Student: What kind of surface does this nanobody cover?

Tutor: A helical face of the lysozyme inhibitor LprI N-terminal domain-containing protein from Ralstonia insidiosa, where aromatic and aliphatic side chains lie among charged ones. All the structures and binding effects here are computed, so however plausible they sound, none is a measurement.

Student: The target sequence, possibly just one domain, is: MKEVWERNRLPTTTAQPAQQPSIDPWTAELARQADARIARQNAEAQTQQATIQRRSLNAGRCAELANDRNIITEWLRTAGSDADRARFRVLMQVNQSDLVRYGC

The starting nanobody is: QVQLQESGGGLVQAGGSLRLSCAASGITFSKSLAAWYRQTPGKQRERIAIIYPRIPPEYVDSVKGRFTISRDDAKNTMYLQMNSLIPEDTAVYYCNLQGLLGGGLQEFWGRGTQVTVSS

Folding the sequences together gives this model.
């Protein structure tokens, strides 16, 4: 049997014979609620682990995108025409889109 | 040191084609801004095509549809495919490259290659 419960405000369990042929509805409902809580916790942990793994996989890509951003910034600073500046701003937009895509 | 070497120029009849190459050493095209310029005697050097990382290249109107800039990152070489050549394309063609080297932005030029288009 489960430990004392003070979560999910259901009535306090009255003492039942330790040997019972079937589980009363109150105890069965608490077991379902506990199972659902565990399932949510496991799903959250799986999501967390997937996020960590994705960030590790993308770390090299994120460093490359940061380096590219520095290069584009220097081209913007030194551009000799409005046409070139416009093209470099498009490059910066592409870089920013990639940073978002890879979770940088 | 950085060197840019153009090749593929020469004499060609109007309507003909040439492919120019610019091989680089000491710096890479894939992270650089690269361009072709041309110059005729008595005129200022004109940028005719430019290739950027990640976005489409651009051309001056006089060569659009006839010239194509490209690069091969494995060979560290830039190209200019020149089709439907006309006598007005006669010039010295230069490759140009801007990139980060030694912590700063630097610009490099090739020595140029002559293209002569006869009528």
């Amino acid at each position: 049997m489960k430990e004392v419960w003070e979560r999910n405000r259901l009535p306090t369990t009255t003492a039942q014979p330790a040997q019972q042929p079937s589980i009363d509805p109150w105890t069965a409902e608490l077991a379902r609620q506990a199972d659902a809580r565990i399932a949510r916790q496991n799903a959250e942990a799986q999501t967390q682990q997937a996020t960590i793994q994705r960030r590790s996989l993308n770390a090299g890509r994120c460093a490359e995108l940061a380096n590219d951003r520095n290069i584009i910034t220097e081209w913007l600073r030194t551009a000799g025409s409005d046409a070139d500046r416009a093209r470099f701003r498009v490059l910066m937009q592409v870089n920013q889109s990639d940073l978002v895509r890879y979770g940088c | 040191q950085v060197q840019l070497q153009e090749s593929g120029g020469g004499l060609v009849q109007a309507g003909g084609s040439l492919r120019l190459s610019c091989a680089a050493s000491g710096i890479t095209f894939s992270k650089s801004l690269a361009a072709w310029y041309r110059q005729t005697p008595g005129k200022q050097r004109e940028r005719i095509a430019i290739i950027y990382p990640r976005i489409p290249p651009e051309y001056v109107d006089s060569v659009k549809g006839r010239f194509t800039i490209s690069r091969d990152d494995a060979k560290n070489t830039m190209y200019l495919q020149m089709n439907s050549l006309i006598p007005e394309d006669t010039a010295v063609y230069y490759c140009n490259l801007q990139g980060l080297l030694g912590g700063g932005l630097q610009e490099f030029w090739g020595r140029g290659t002559q293209v002569t288009v006869s009528s």

Numbering runs sequentially along each chain, with no antibody scheme. Each trial is compared with the incumbent, the best design so far. What happens with arginine in place of Ile55, a CDR2 residue resting against the target's Arg87 and Leu91?

Tutor: Predicted binding is reduced, and the variant has no reliable placement on the target. Arginine probably suits this spot poorly, bringing positive charge beside Arg87 and giving Leu91 a less hydrophobic partner.

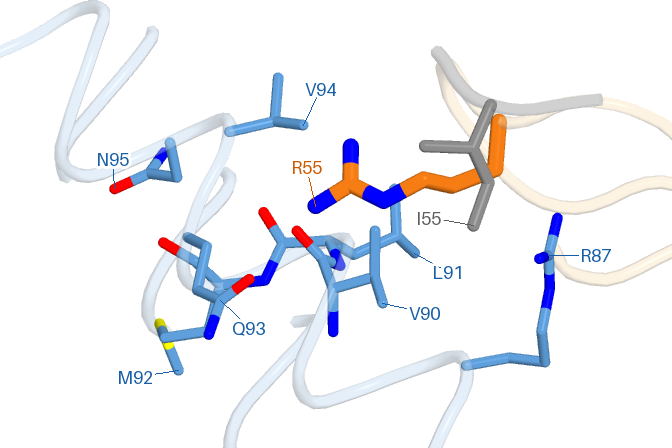
Arginine in place of Ile55, overlaid on the earlier pose near target Arg87 and Leu91, with the old side chain gray, the new one orange and target residues blue. Throughout, dashed lines are the polar contacts of just the one model drawn; a bond that most other predictions lack is treated as absent in the text.

Student: What about phenylalanine in place of both Leu33 and Leu100? In CDR1, Leu33 touches the target's Trp75 and Phe88; in CDR3, Leu100 touches its Ile71.

Tutor: The pair reduces predicted binding and leaves the docking uncertain. Rigid rings may crowd spaces that accommodate leucine, but either replacement could be responsible.

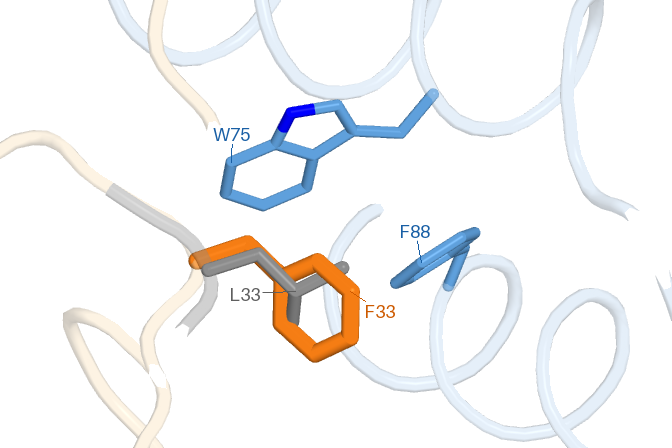
Phenylalanine in place of Leu33, with target Trp75 and Phe88.

Student: And lysine in place of Glu58, with glutamine in place of Leu100? Glu58, in CDR2, lies against the target's Arg87 and forms a salt bridge with it, while Leu100 meets Ile71.

Tutor: Predicted binding is reduced, again without a dependable pose. Turning an attraction to Arg87 into a repulsion is a plausible cause, though this trial alone cannot separate the replacements.

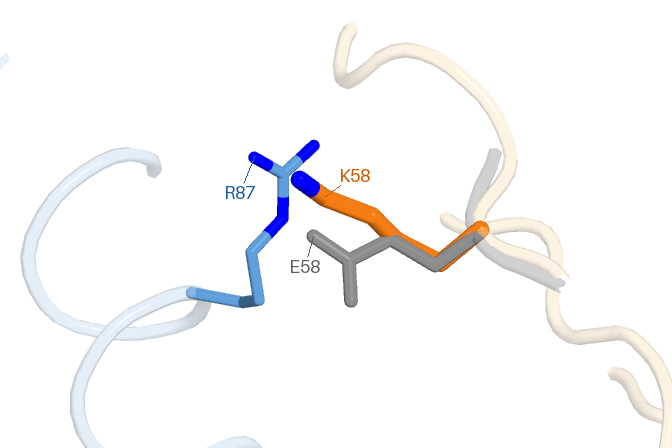
Lysine in place of Glu58, overlaid on the earlier pose beside target Arg87.

Student: Suppose CDR2 gets glutamate in place of Tyr52 and tryptophan in place of Pro56. Tyr52 contacts the target's Arg87, Phe88 and Leu91, and Pro56's backbone hydrogen-bonds to Arg87.

Tutor: Here predicted binding is reduced, and the complex is poorly defined. Glutamate puts charge where a ring met hydrophobic neighbors, and losing proline may reshape the loop. Either could matter.

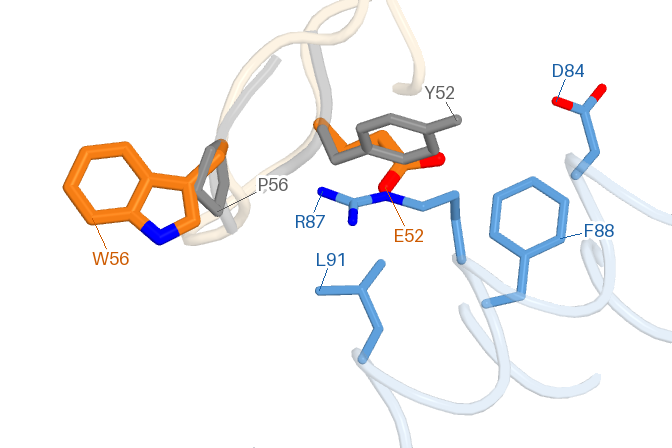
Glutamate in place of Tyr52 and tryptophan in place of Pro56, overlaid on the earlier pose near target Asp84, Arg87, Phe88 and Leu91.

Student: How does isoleucine in place of Leu33 fare, against the target's Trp75 and Phe88?

Tutor: It reduces predicted binding, and no trustworthy arrangement emerges. The two side chains match in size and are both hydrophobic, so the exact shape presented to those rings probably matters.

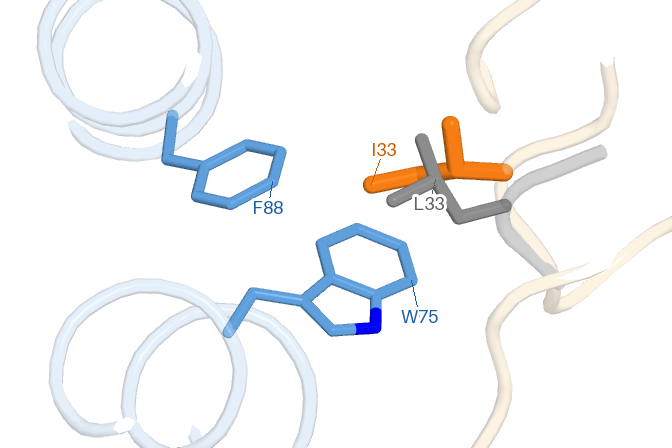
Isoleucine in place of Leu33, with target Trp75 and Phe88.

Student: What about glutamine in place of Leu100 by itself, where leucine touches the target's Ile71?

Tutor: Predicted binding is improved, and this becomes the incumbent. Gln100 keeps the Ile71 contact and adds a hydrogen bond to the target's Asn67, although the binder's Tyr52 loses touch with Leu91. Glutamine seems to suit a boundary between hydrophobic and polar surface. This also points to Lys58 as the problem in the earlier pairing.

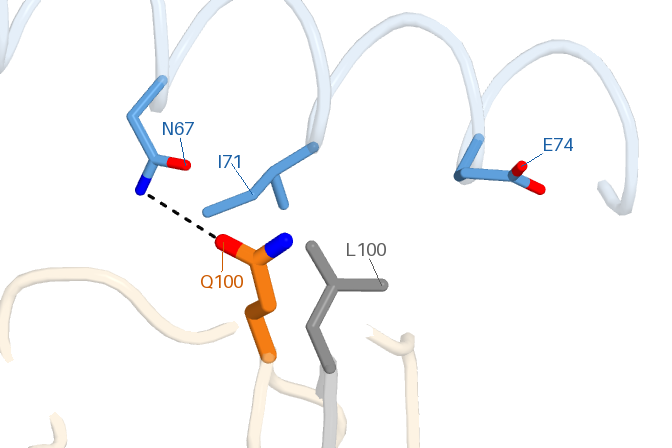
Glutamine in place of Leu100, with target Asn67, Ile71 and Glu74.

Student: What follows from valine in place of both Leu33 and Leu105? Leu33 lies against the target's Trp75 and Phe88, and Leu105, in CDR3, against its Glu74 and Trp75.

Tutor: Together they improve predicted binding, and both are carried forward. Val33 retains both aromatic partners, while Val105 sits against Ile71 and Glu74. Shorter side chains may let the surfaces settle together more comfortably, but neither replacement can take the credit alone.

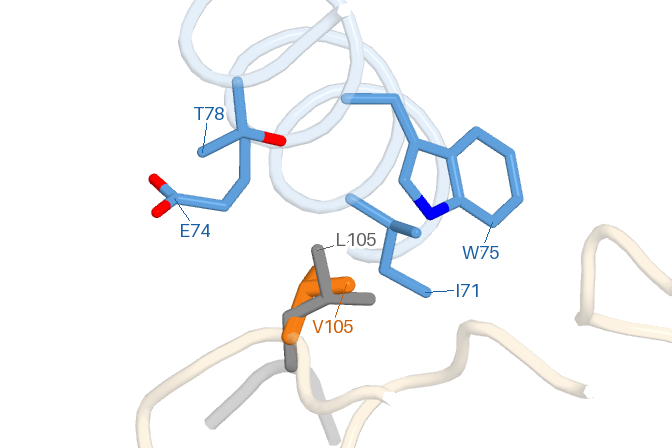
Valine in place of Leu105, with target Ile71, Glu74, Trp75 and Thr78.

Student: Now take leucine in place of Val33 and phenylalanine in place of Tyr52. Val33 touches the target's Trp75 and Phe88, and Tyr52 its Arg87 and Phe88.

Tutor: Predicted binding is essentially unchanged, so the incumbent stays. Both positions keep their partners. Tyrosine's hydroxyl appears dispensable, although opposing effects of the two replacements could cancel.

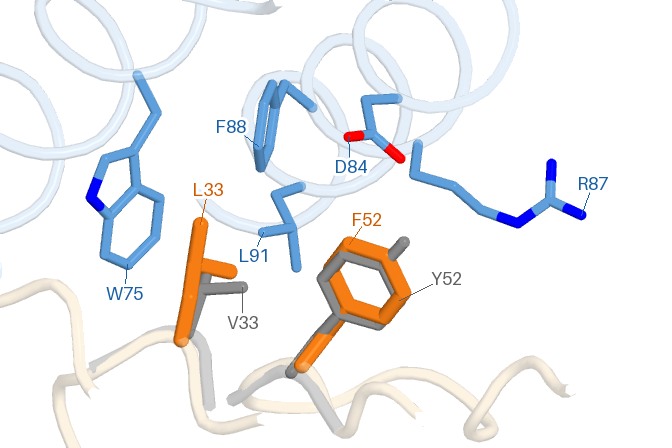
Leucine in place of Val33 and phenylalanine in place of Tyr52, with target Trp75, Arg87 and Phe88.

Student: And arginine in place of Val33, next to the same Trp75 and Phe88?

Tutor: Predicted binding is greatly reduced. Arg33 still touches both rings and even gains a salt bridge to the target's Asp84, so the contacts alone don't explain the loss. Fitting a long, charged side chain into a hydrophobic spot may cost more than the bridge repays.

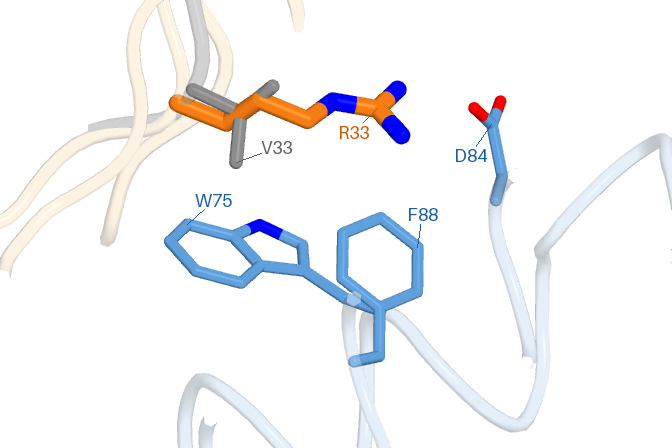
Arginine in place of Val33, with target Trp75, Asp84 and Phe88.

Student: What about phenylalanine in place of Val33, by those rings, plus serine in place of Glu58, which pairs with the target's Arg87?

Tutor: That sharply reduces predicted binding, and the nanobody's position becomes doubtful. Crowding at 33 and the loss of glutamate's charge are both reasonable suspects. Each echoes an earlier trial, but neither is isolated.

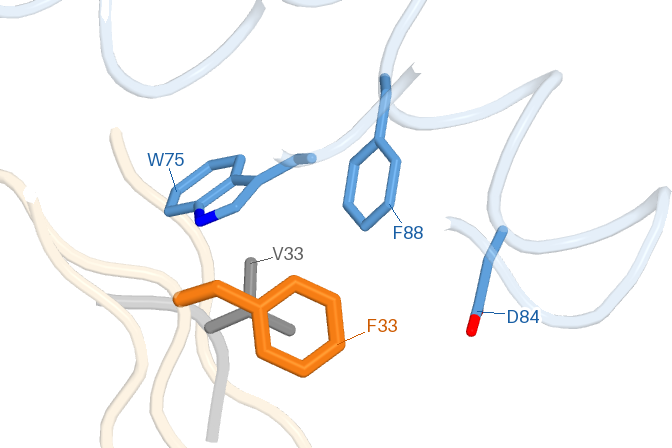
Phenylalanine in place of Val33, with target Trp75, Asp84 and Phe88.

Student: Pro53, in CDR2, rests against the target's Trp75. What does leucine in place of Pro53 do?

Tutor: Predicted binding is greatly reduced, with no convincing docked structure. Proline both restrains the backbone and offers a compact ring to the tryptophan. Leucine, though hydrophobic, probably cannot fill those roles.

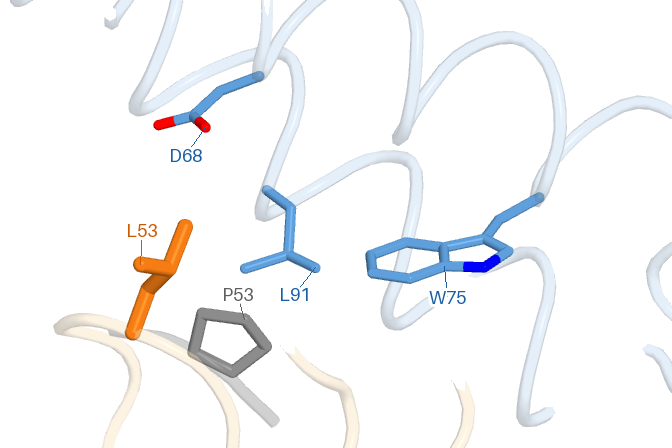
Leucine in place of Pro53, with target Asp68, Trp75 and Leu91.

Student: How about phenylalanine in place of Tyr52 with leucine in place of Ile55? Tyr52 meets the target's Arg87 and Phe88, and Ile55 its Arg87 and Leu91.

Tutor: Predicted binding is improved, and both join the incumbent. Phe52 keeps its partners and also touches Asp84, while Leu55 keeps Arg87 and Leu91. A subtly better hydrophobic fit is the likely reason. Phe52 has appeared before only with another replacement, so its share remains unclear.

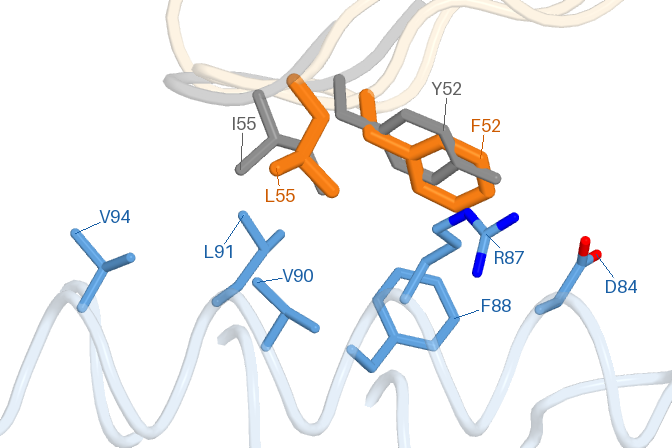
Phenylalanine in place of Tyr52 and leucine in place of Ile55, with target Asp84, Arg87, Phe88 and Leu91.

Student: Ser30, in CDR1, has no lasting contact with the target. What comes of arginine in place of Ser30?

Tutor: It leaves predicted binding about unchanged and is not kept. Arg30 does form a salt bridge with the target's Glu64. An exposed bridge may add little, since water competes for both charges and the binder's Lys31 already pairs with that glutamate.

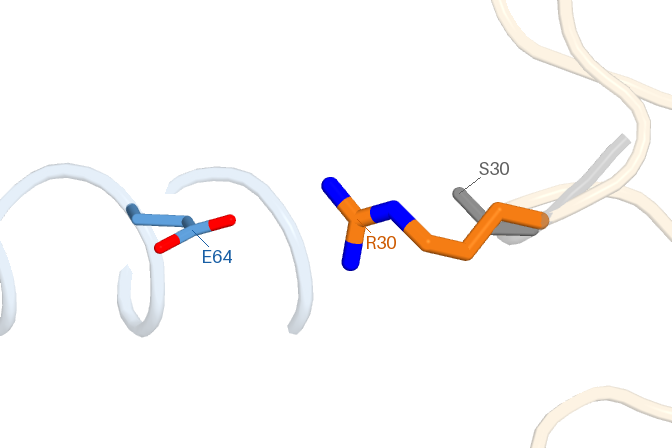
Arginine in place of Ser30, with target Glu64.

Student: What about leucine in place of Phe29 in CDR1 and alanine in place of Leu101 in CDR3? Neither old residue consistently touches the target.

Tutor: The pair improves predicted binding and is carried forward. Neither new residue makes steady contact either, and the binder's Val105 loses a contact it has by this stage with the target's Trp75. The contacts don't explain the gain; an effect on loop shape is possible.

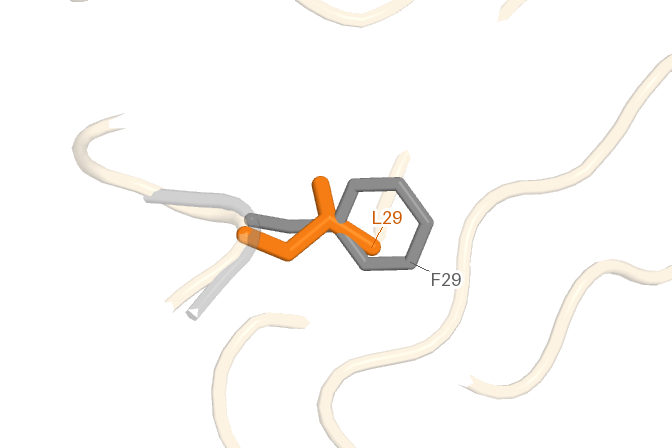
Leucine in place of Phe29, with no target residue near enough to be drawn.

Student: Consider aspartate in place of Lys31 and asparagine in place of Gln100. Lys31 lies along the target's Glu64 and forms salt bridges with it and Asp68. Gln100 hydrogen-bonds to Asn67 and touches Ile71.

Tutor: Predicted binding is greatly reduced. Asp31 loses both bridges and only grazes Trp75, while Asn100 keeps Ile71 but loses the hydrogen bond. Aspartate is probably repelled by the acidic patch, and asparagine may be too short to reach Asn67. Their separate costs are unknown.

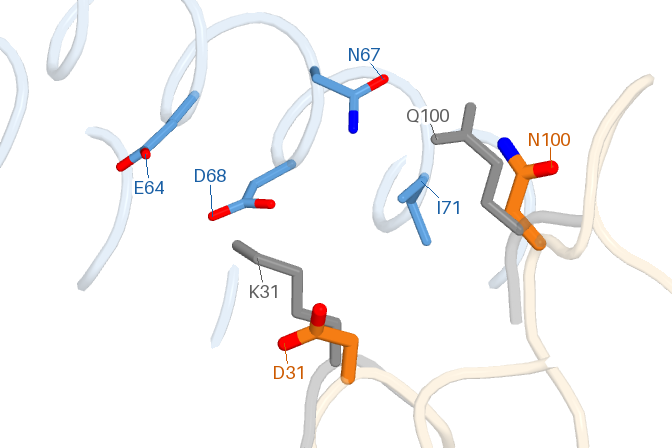
Aspartate in place of Lys31 and asparagine in place of Gln100, with target Glu64, Asn67, Asp68 and Ile71.

Student: And methionine in place of Lys31, the partner of Glu64 and Asp68, with asparagine in place of Gly99, a CDR3 residue that just brushes the target's Trp75?

Tutor: Predicted binding is reduced by a large margin, and the pose is unreliable. Methionine has roughly lysine's length but no charge for salt bridges. Asparagine might also crowd Trp75 or strain the loop, so the lost charge may not be the whole story.

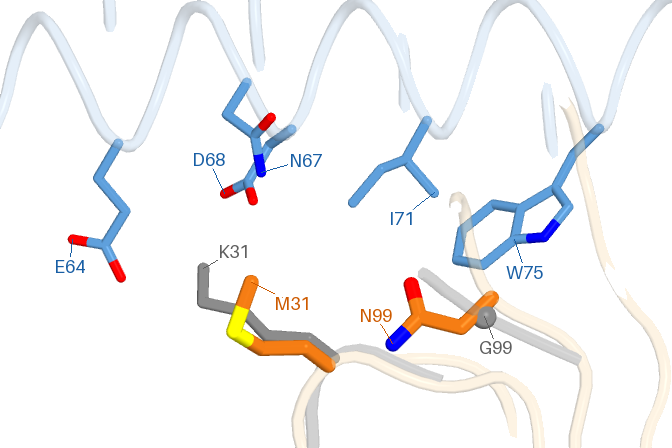
Methionine in place of Lys31 and asparagine in place of Gly99, overlaid on the earlier pose near target Glu64, Asp68 and Trp75.

Student: What happens with leucine in place of both Val33 and Val105? Val33 touches the target's Trp75 and Phe88, and Val105 its Ile71 and Glu74.

Tutor: Restoring the leucines reduces predicted binding. Leu33 keeps both rings, while Leu105 trades Ile71 for Trp75 and stays beside Glu74. The valine pair is thus favored in two backgrounds. Position 105 may matter more, since Leu33 was tolerated alongside Phe52 earlier, but that is an inference.

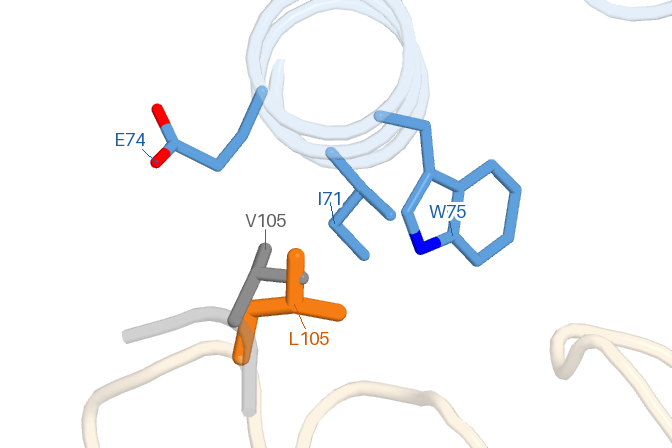
Leucine in place of Val105, with target Ile71, Glu74 and Trp75.

Student: And methionine in place of Phe52, with asparagine in place of Glu58? Phe52 contacts the target's Asp84, Arg87 and Phe88, and Glu58 has its salt bridge to Arg87.

Tutor: Predicted binding is greatly reduced, and no well-supported complex appears. The variant gives up both a flat ring and a negative charge around Arg87, and either loss could account for it.

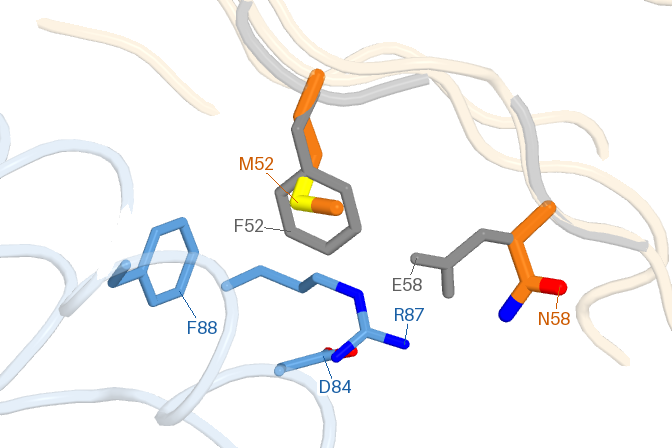
Methionine in place of Phe52 and asparagine in place of Glu58, overlaid on the earlier pose near target Asp84, Arg87 and Phe88.

Student: Which design comes out best overall?

Tutor: The incumbent carrying Leu29, Val33, Phe52, Leu55, Gln100, Ala101 and Val105. Its predicted binding is greatly improved over the start, and its interface is modelled with confidence. Its sequence is: QVQLQESGGGLVQAGGSLRLSCAASGITLSKSVAAWYRQTPGKQRERIAIIFPRLPPEYVDSVKGRFTISRDDAKNTMYLQMNSLIPEDTAVYYCNLQGQAGGGVQEFWGRGTQVTVSS

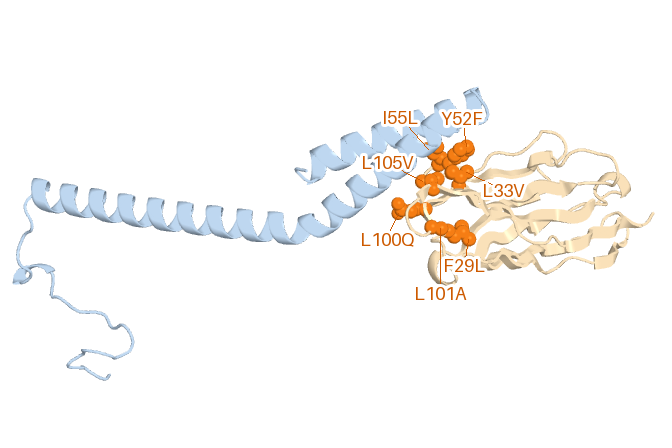
The whole final complex, with the target pale blue, the binder pale orange and side chains that differ from the start as orange spheres.

Student: So what does this target want from a binder?

Tutor: The predictions favor a closely fitted hydrophobic center. The binder's Val33 meets the target's Trp75 and Phe88, Pro53 meets Trp75, and an aromatic ring at 52 lies against Arg87 and Phe88. Leu55 covers Arg87 and Leu91, and compact Val105 covers Ile71 and Glu74.

Around that center, they favor matched polar partners: the binder's Lys31 for the target's Glu64 and Asp68, Glu58 for Arg87, and Gln100 for Asn67 while still touching Ile71. The binder's framework Arg47 and CDR2 Arg54 also form salt bridges, with Asp84 and Asp98 respectively, though no trial tests them.

They disfavor arginine at 33 or 55, isoleucine at 33 and leucine at 53. Phenylalanine at 33 and losing the ring at 52 or the charge at 31 or 58 also look costly, although that evidence comes from paired replacements. An extra salt bridge is no guarantee of a predicted gain; on this surface, shape and well-placed charge appear to count for more.